Mutational analysis of an antibody Fv designed against ribosomal protein bL17

The target was bL17, a protein of the bacterial large ribosomal subunit, and the starting design was an antibody Fv of 238 residues. All structures and outcomes described here were computational predictions, and none was tested by experiment.

Target sequence: MRHKVKRKKLNMQRDHRKALLRNLATSIILFENVKTTSAKAKQVRPIVERLITKAKTKDTVTAIRQIERVVFDDKAGKKLIEVLKDRYKDRPGGYTRIIKLGHRAGDAAEMVQIQLV

Starting design: VH: EVQLVESGPALVKPTQTLTLTCSFSGFSLSTSGMGVSWIRQPPGKALEWLALINYMDGEDYITYSSSLKTRLTISKDTSKSQVVLTMTNMDPVDTATYYCARTDILNEGGNPALDLWGRGTLVTVSS VL: QPVLTQPPSASGTPGQRVTISCSGSSSDFDFDGASWYQQVPGTAPKLLIYGANKRPSGVPDRFSGSKSATSASLAISGLQSEDEADYYCAADDDKSGIPMVFGGGTKLTVL

A model of the two together, with the target as the first chain:
């Protein structure tokens, strides 16, 4: 089924934004502390929370398949299954924290550090 | 030993600019998660947070009270272990004790905590 | 400007448990990171509680903190005469970007 030119342009912008957030989610899993804008942190937070929930609650085969749809790095997927699942096994939710940093230059965007707890 | 000491004029005339200096020791504003806040307290009234300058992984960050941001400037001099607050267009309602305080933004709670305070300096704005 | 509301005063007798509440207007206050400060008259404030329920070194364990989605609470058990002071809560308001909004303060009197 073919999209109209207008719908194709909107889909490409959405795809770039999805890729940006997926890269950010991958970095948060791998490095556990990432500086970004407040807006991006709020958008990526539920993505990271859901990845950890999938690792904890799904059978291993299902979890791997669903995680691989999101993260771009095999190390991140492996860490979710082999490390983070066990780290948070007794924690019902709230696996991330956002630390407000402030503004670098005058009216620059508010910066935060998003981290795994 | 960790200390903070406020210095500046005790008396300011209306419309003048107030400059306050916080001199500190025993910690560095080149350590990630460390900052200095300014807080004021009018006589017999509540605490009011004014500004924060903090350092995180190679970058300095500044936040101002939204109601006062057009009047406030905060800066640091890491080599002198000082933080400076400038407040323009002083008015008698700005009469208060002004505190600087060490601010830990990497504490376990995830929100800034003012874990060490200076003794404060009273600034009177008289017409 | 966001507002944190505390009772203006509280009282108790030695040995009693006293609680002081701190509630936000319907803004996006983050009480998970709430902090509490004690101010003895004529002195600088001192941090009592951070992260809603954590005590810095040197704060007695009769001081405790708790939180809900809309409030924070300070509890003082085994009340002593030296606990007579002003108490301030503080919380971050995410909507306004103010990292530390103080409550109006509570004057605690030990009878």
């Amino acid at each position: 089924m073919r999209h109209k030119v207008k719908r194709k342009k909107l889909n490409m912008q959405r795809d770039h934004r999805k890729a940006l957030l997926r890269n950010l989610a991958t970095s948060i899993i791998l490095f556990e502390n990432v500086k970004t804008t407040s807006a991006k942190a709020k958008q990526v937070r539920p993505i990271v929370e859901r990845l950890i929930t999938k690792a904890k609650t799904k059978d291993t085969v299902t979890a791997i398949r669903q995680i691989e749809r999101v993260v771009f790095d095999d190390k991140a997927g492996k860490k979710l299954i082999e490390v983070l699942k066990d780290r948070y096994k007794d924690r019902p939710g709230g696996y991330t924290r956002i630390i407000k940093l402030g503004h670098r230059a005058g009216d620059a965007a508010e910066m935060v550090q998003i981290q795994l707890v | 030993e960790v200390q903070l000491v406020e210095s500046g004029p005790a008396l300011v005339k209306p419309t003048q600019t107030l400059t306050l200096t916080c001199s500190f020791s025993g910690f560095s504003l080149s350590t990630s998660g460390m900052g200095v806040s300014w807080i004021r307290q009018p006589p017999g009234k509540a605490l009011e947070w004014l500004a924060l300058i903090n350092y995180m992984d190679g970058e300095d960050y500044i936040t101002y009270s939204s109601s006062l941001k057009t009047r406030l400037t905060i800066s640091k001099d890491t080599s002198k272990s000082q933080v400076v607050l400038t407040m323009t267009n002083m008015d008698p309602v700005d009469t208060a004790t002004y505190y600087c305080a060490r601010t830990d933004i990497l504490n376990e709670g995830g929100n800034p905590a003012l874990d060490l305070w200076g003794r404060g300096t009273l600034v009177t704005v008289s017409s | 400007q966001p507002v944190l509301t505390q009772p203006p005063s509280a009282s108790g007798t030695p040995g009693q448990r006293v609680t002081i509440s701190c509630s936000g207007s319907s803004s996006d206050f983050d009480f998970d990171g709430a902090s509490w400060y004690q101010q003895v008259p004529g002195t600088a404030p001192k941090l009592l509680i951070y992260g809603a329920n954590k005590r810095p070194s040197g704060v007695p364990d009769r001081f405790s903190g708790s939180k809900s989605a809309t409030s924070a609470s300070l509890a003082i058990s085994g009340l002593q005469s030296e606990d007579e002071a002003d108490y301030y809560c503080a919380a971050d308001d995410d909507k306004s970007g103010i990292p530390m909004v103080f409550g109006g303060g509570t004057k605690l009197t030990v009878l």

Residues were numbered sequentially along each chain rather than by an antibody convention. Binder residues carry the prefix VH or VL, and those without a prefix belong to the target.

The starting design sat against the target's strands, held mainly by CDR-H2 and CDR-L3. VH Asn54 hydrogen-bonded to the backbone of Leu101, while the backbones of VH Met56 and VH Asp57 bonded to Lys35. VH Tyr61 lay across the neighbouring surface, and the framework residue VH Ile62 paired backbone to backbone with His103. VL Asp92 and VL Asp94 formed salt bridges with Lys100. Each design was made from, and compared with, the best one so far, termed the incumbent.

(1) The mutation VL G97T replaced a CDR-L3 glycine that only grazed Lys100. Predicted affinity showed no real departure from the incumbent, which was retained. The threonine found no lasting partner. The backbones of VL Asp93 and VL Ser96 gained hydrogen bonds to Lys100, but VL Asp94 lost its salt bridge to it, so the loop may simply have exchanged one hold on the lysine for another.

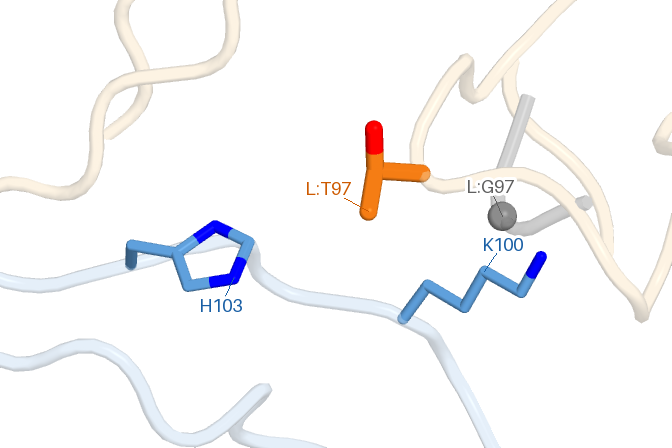
VL G97T near Lys100 and His103, with the old side chain in gray, the new one in orange and target residues in blue. Dashes in these pictures mark polar contacts in a single prediction; some don't hold up in repeat predictions, and the text doesn't count them.

(2) VH G110W placed tryptophan in CDR-H3, where glycine had made slight contact with Arg97. Given this mutation, the design was expected to fall far short of the incumbent in binding. The complex could not be modelled with confidence. Possibly there was no room for an indole ring, or the loop needed a backbone conformation that glycine adopts more readily.

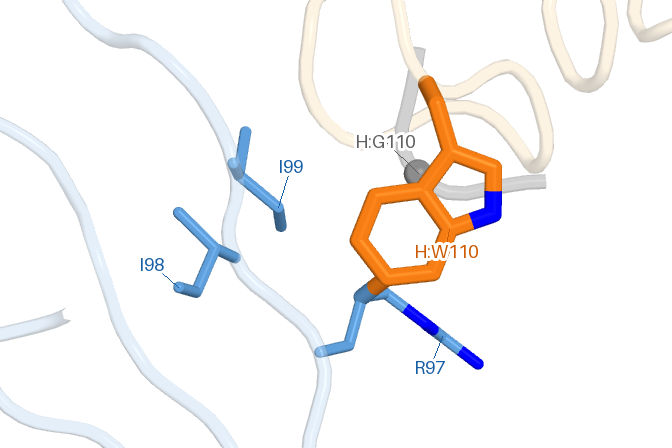
VH G110W with target residues Arg97, Ile98 and Ile99.

(3) VH E59S altered a CDR-H2 glutamate lying at the margins of Lys35 and Arg104. Introducing the serine lowered the predicted affinity, and no reliable binding orientation emerged. An acid near these basic side chains may have supplied electrostatic attraction even without close contact, which a neutral serine could not replace.

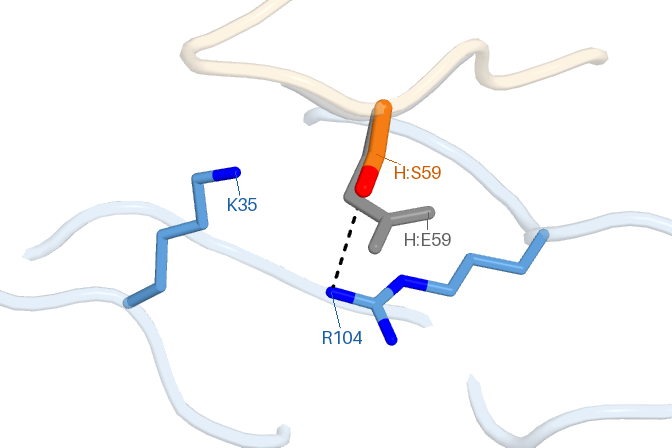
VH E59S with target residues Lys35 and Arg104.

(4) This design combined VH D60E, VH I105Q and VL D93S. The original residues were all peripheral: VH Asp60 brushed His103 and Arg104, VH Ile105 skirted Ile99, Lys100 and Leu101, and VL Asp93 lightly met Lys100. The predicted result was a steep decline from the incumbent, with the Fv's placement left uncertain. Polarity beside a hydrophobic patch, the loss of an acid near Lys100 or the lengthening of another acid could each have contributed, but their effects could not be separated.

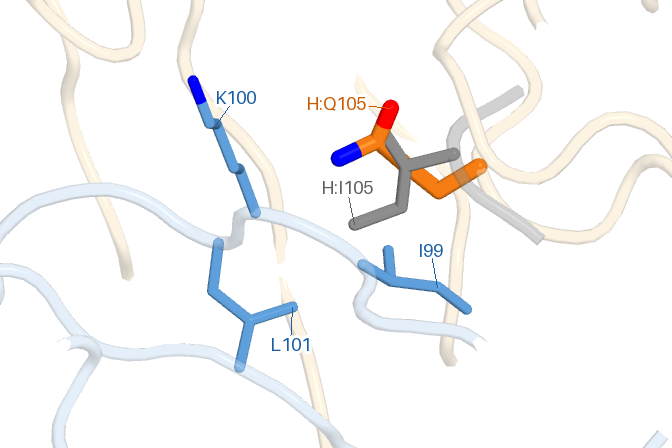
VH I105Q beside Ile99, Lys100 and Leu101, with the variant superimposed on the earlier design's pose.

(5) VH D60G removed the side chain of the CDR-H2 aspartate at the fringe of His103 and Arg104. With glycine there, the design was expected to bind less well than the incumbent, and its docking was unreliable. Such faint contacts did not explain the result, although lost negative charge or a looser loop might have been responsible.

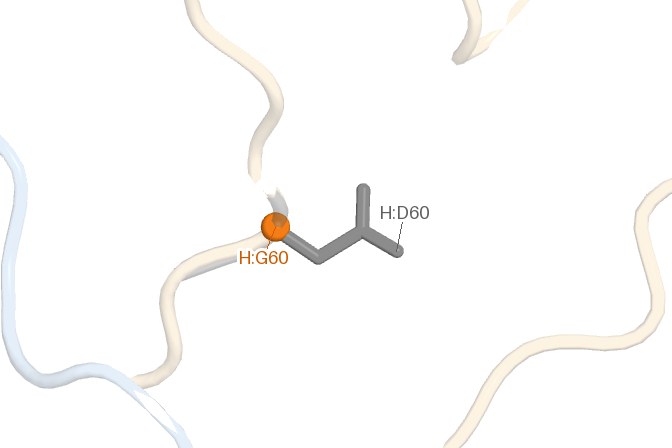
VH D60G, with no target residue close enough to be drawn.

(6) VH Y61V replaced the tyrosine that hydrogen-bonded to Lys35 and rested against Leu101, Gly102, Arg104 and Met111. Introducing valine sharply reduced the predicted affinity and left no dependable model of the complex. A short, branched side chain can neither span that surface nor offer a hydroxyl, so the mutation probably removed a central anchor.

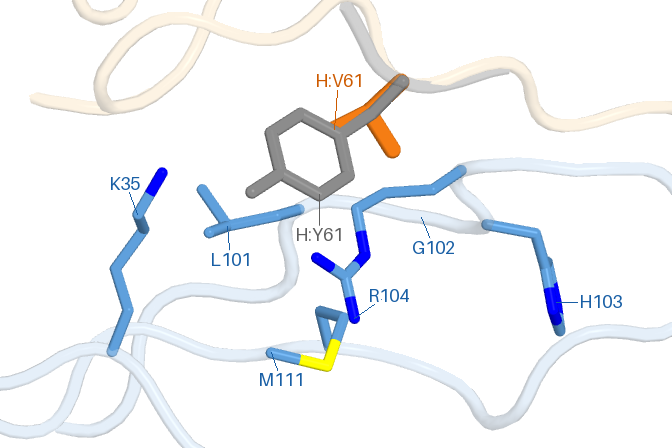
VH Y61V, superimposed on the earlier design's pose, with Lys35, Leu101, Gly102, His103, Arg104 and Met111.

(7) VL D92E lengthened by one methylene the CDR-L3 aspartate that lay against Lys100 and formed a salt bridge with it. Predicted affinity dropped far below the incumbent's, and the Fv could not be confidently positioned. Since the charge was conserved, the likely cause was geometric, with the shorter acid better suited to the lysine or to the shape of its own loop.

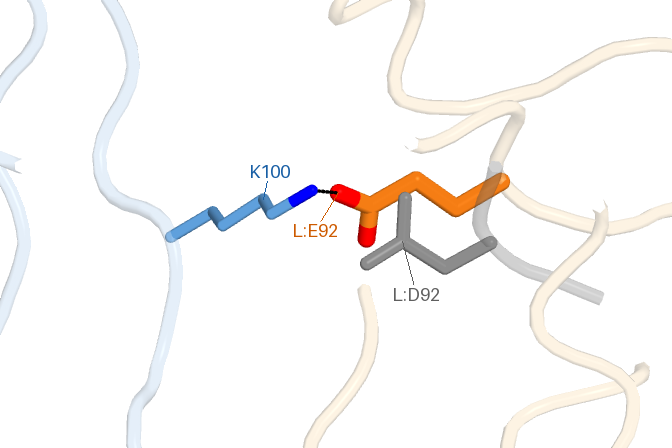
VL D92E with target residue Lys100.

(8) VH M56T, VH E59D and VL G97Y were made together. VH Met56 had contacted Leu101 and Gln113 and bonded through its backbone to Lys35, whereas VH Glu59 had only approached Lys35 and Arg104, and VL Gly97 Lys100. Given these mutations, the design was expected to surpass the incumbent, and it was carried forward. VH Thr56 kept the backbone bond and the Leu101 contact but gave up Gln113. VH Asp59 formed salt bridges with Lys35 and Arg104 and leaned against the arginine. VL Tyr97 covered Lys100, Gly102, His103 and Glu110, and hydrogen-bonded to the backbones of Gly102 and Met111. Elsewhere, VH Asp57 settled against Lys35 and bonded to Gln113, and VH Leu106 met Ile99. A better-placed acid and a ring reaching surface that neither glycine nor threonine had covered were plausible contributors, but no single mutation could be credited.

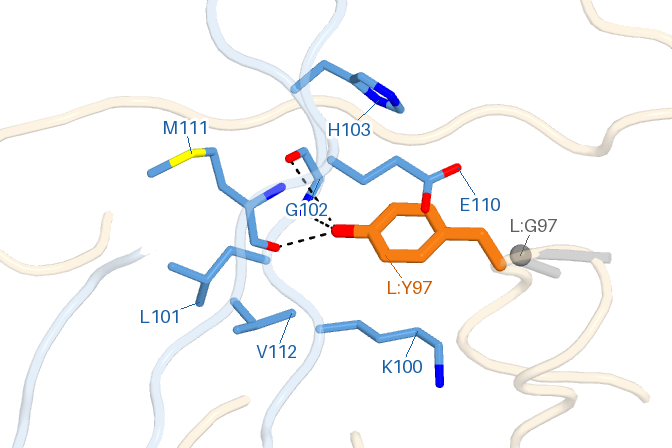
VL G97Y with Lys100, Leu101, Gly102, His103, Glu110, Met111 and Val112.

(9) VL D92M, VL D94F and VL Y97R replaced the aspartates bridging to Lys100 and the tyrosine that lay over Lys100, Gly102, His103 and Glu110. Introducing them greatly lowered the predicted affinity, and no trustworthy arrangement of the complex was found. Together they turned an acidic stretch of CDR-L3 into a hydrophobic and cationic one facing a lysine. That mismatch was a likely cause, though the share of each mutation remained unknown.

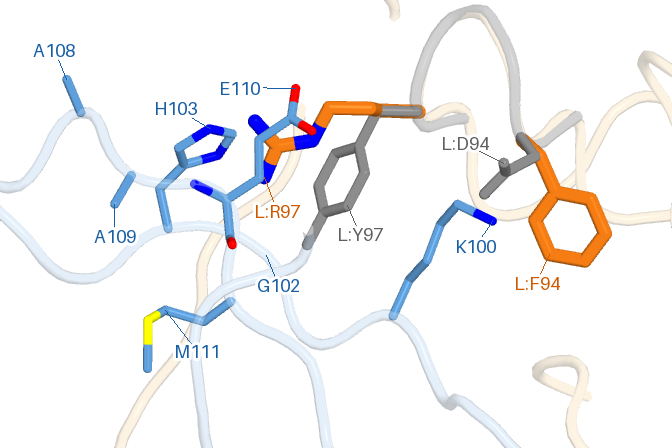
VL Y97R and VL D94F, superimposed on the earlier design's pose, with nearby target residues including Lys100, His103, Glu110 and Met111.

(10) VH L106F enlarged the CDR-H3 leucine that touched Ile99. Predicted affinity was essentially level with that of the incumbent, so leucine was kept. The phenylalanine preserved the Ile99 contact and extended to Leu101 and Gln113. The site apparently accepted either hydrophobic residue, and broader contact did not by itself bring a predicted advantage.

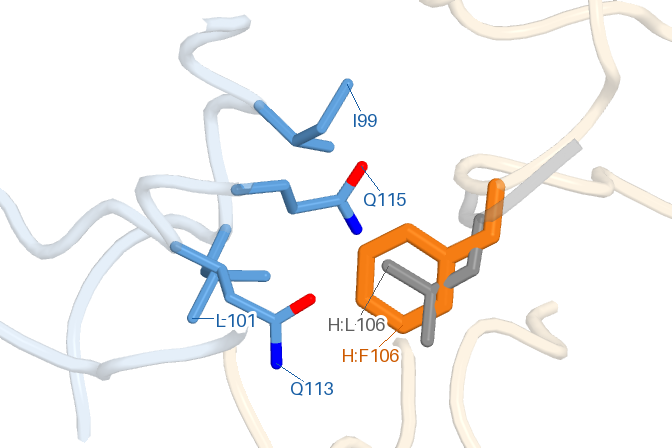
VH L106F with Ile99, Leu101, Gln113 and Gln115.

(11) VL F31D changed a CDR-L1 phenylalanine that had no persistent contact with the target. Given this mutation, the design was expected to bind better than the incumbent, which it replaced. The aspartate formed a salt bridge with Arg45, on a helix of the target, and VH Leu106 gained contact with Gln113. The benefit probably came from exchanging an unengaged ring for a charge complementary to the basic surface nearby.

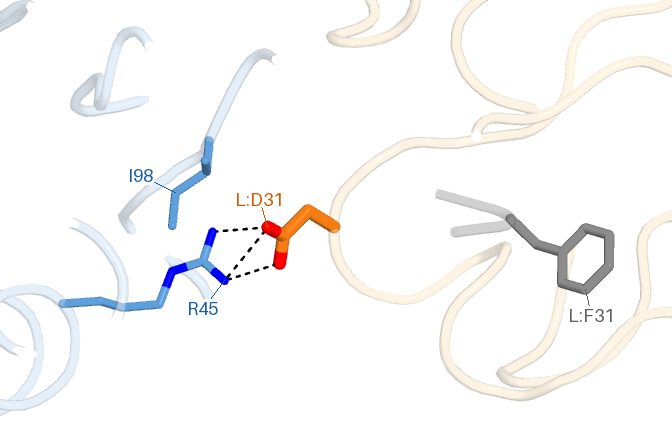
VL F31D with Arg45 and Ile98, the earlier binder being superimposed on the new pose.

(12) VH I105R substituted arginine for the CDR-H3 isoleucine in loose contact with Ile99, Lys100 and Leu101. Introducing it markedly weakened predicted binding. The arginine did hydrogen-bond to the backbone of Lys100, but this presumably failed to repay the cost of placing a long cation beside hydrophobic residues on an already basic surface.

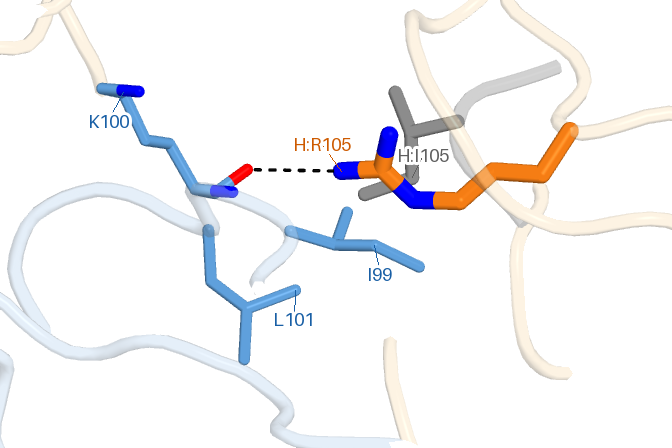
VH I105R with Ile99, Lys100 and Leu101.

(13) VL Y97F removed the hydroxyl from the tyrosine that covered Lys100, Gly102, His103 and Glu110 and bonded to the backbones of Gly102 and Met111. Predicted affinity improved on the incumbent's, and this design took its place. Those hydrogen bonds disappeared, but the ring kept its other contacts and now also nestled against Met111 and Val112. The backbone of VH Ile62 gained a further bond to His103. The site thus seemed to reward the ring itself, perhaps because the hydroxyl was costly to strip of water or hindered a closer fit.

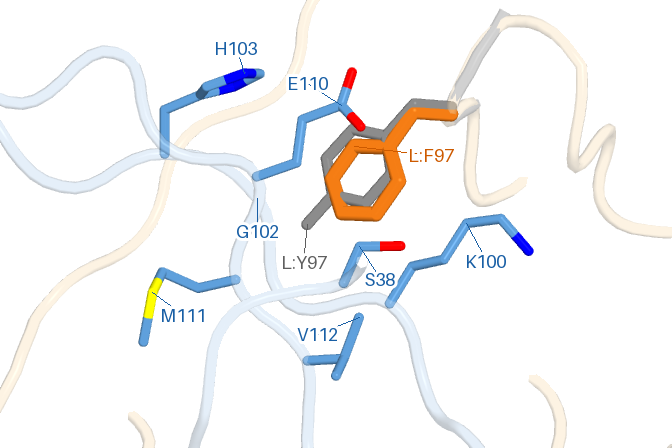
VL Y97F with Ser38, Lys100, Gly102, His103, Glu110, Met111 and Val112.

(14) VH I105R was then made in the incumbent carrying VL Phe97, where the isoleucine still only skimmed Ile99, Lys100 and Leu101. Given this mutation, the design was expected to fall short of the incumbent, and it was not kept. Here the arginine lay against Ile99, while the bond from VH Asp57 to Gln113 and the recently gained bond from VH Ile62 to His103 were lost. Declines in both backgrounds, despite different contacts, suggested that arginine's charge or size suited this position poorly.

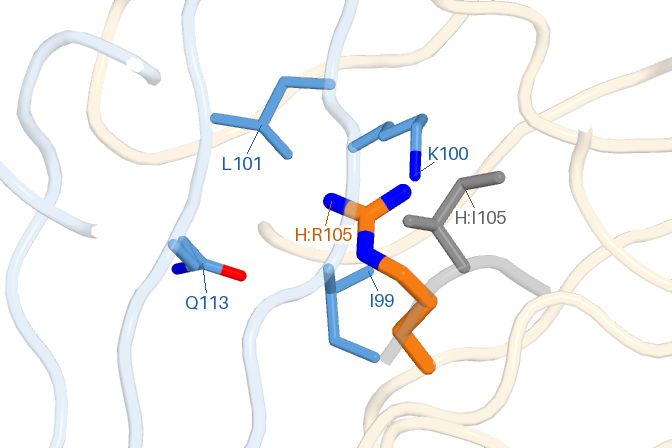
VH I105R with Ile99, Lys100, Leu101 and Gln113.

The best design overall was design 13, which differed from the start by VH M56T, VH E59D, VL F31D and VL G97F. It was predicted to bind far better than the starting Fv, and its interface was modelled with confidence. That interface also included a salt bridge between VL Asp32 and Arg97.

Final design: VH: EVQLVESGPALVKPTQTLTLTCSFSGFSLSTSGMGVSWIRQPPGKALEWLALINYTDGDDYITYSSSLKTRLTISKDTSKSQVVLTMTNMDPVDTATYYCARTDILNEGGNPALDLWGRGTLVTVSS VL: QPVLTQPPSASGTPGQRVTISCSGSSSDFDDDGASWYQQVPGTAPKLLIYGANKRPSGVPDRFSGSKSATSASLAISGLQSEDEADYYCAADDDKSFIPMVFGGGTKLTVL

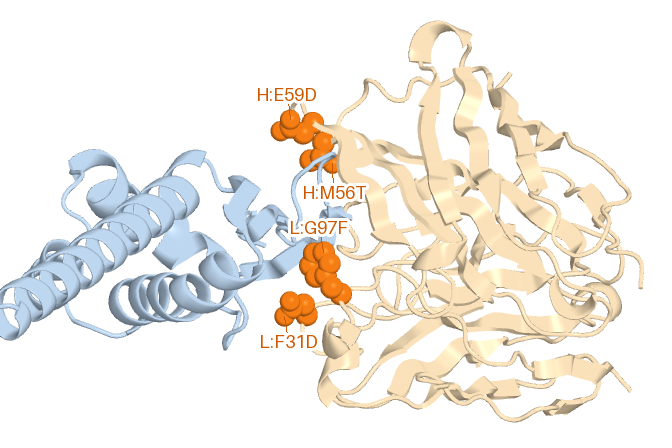
The whole final complex, with the target in pale blue, the binder in pale orange and the side chains that differ from the start as orange spheres.

Taken together, the predictions favored a binder that met the target's basic residues with short acids and covered its strands with aromatic rings. Aspartates at VL 92 and VL 94 held Lys100, one at VH 59 engaged Lys35 and Arg104, and those at VL 31 and VL 32 paired with Arg45 and Arg97. Tyrosine was favored at VH 61, over Leu101 and Met111, and phenylalanine at VL 97, reaching from Lys100 to Val112. VH Asn54, Thr56, Asp57 and Ile62 supported these positions with hydrogen bonds, largely involving backbone, while VH 106 accepted leucine or phenylalanine. The predictions argued against shrinking VH Tyr61, lengthening VL Asp92, removing the acids at VH 59 or VH 60, or stripping those around Lys100. They also disfavored tryptophan at VH 110 and arginine at VH 105, positions where light contact had not meant freedom to mutate.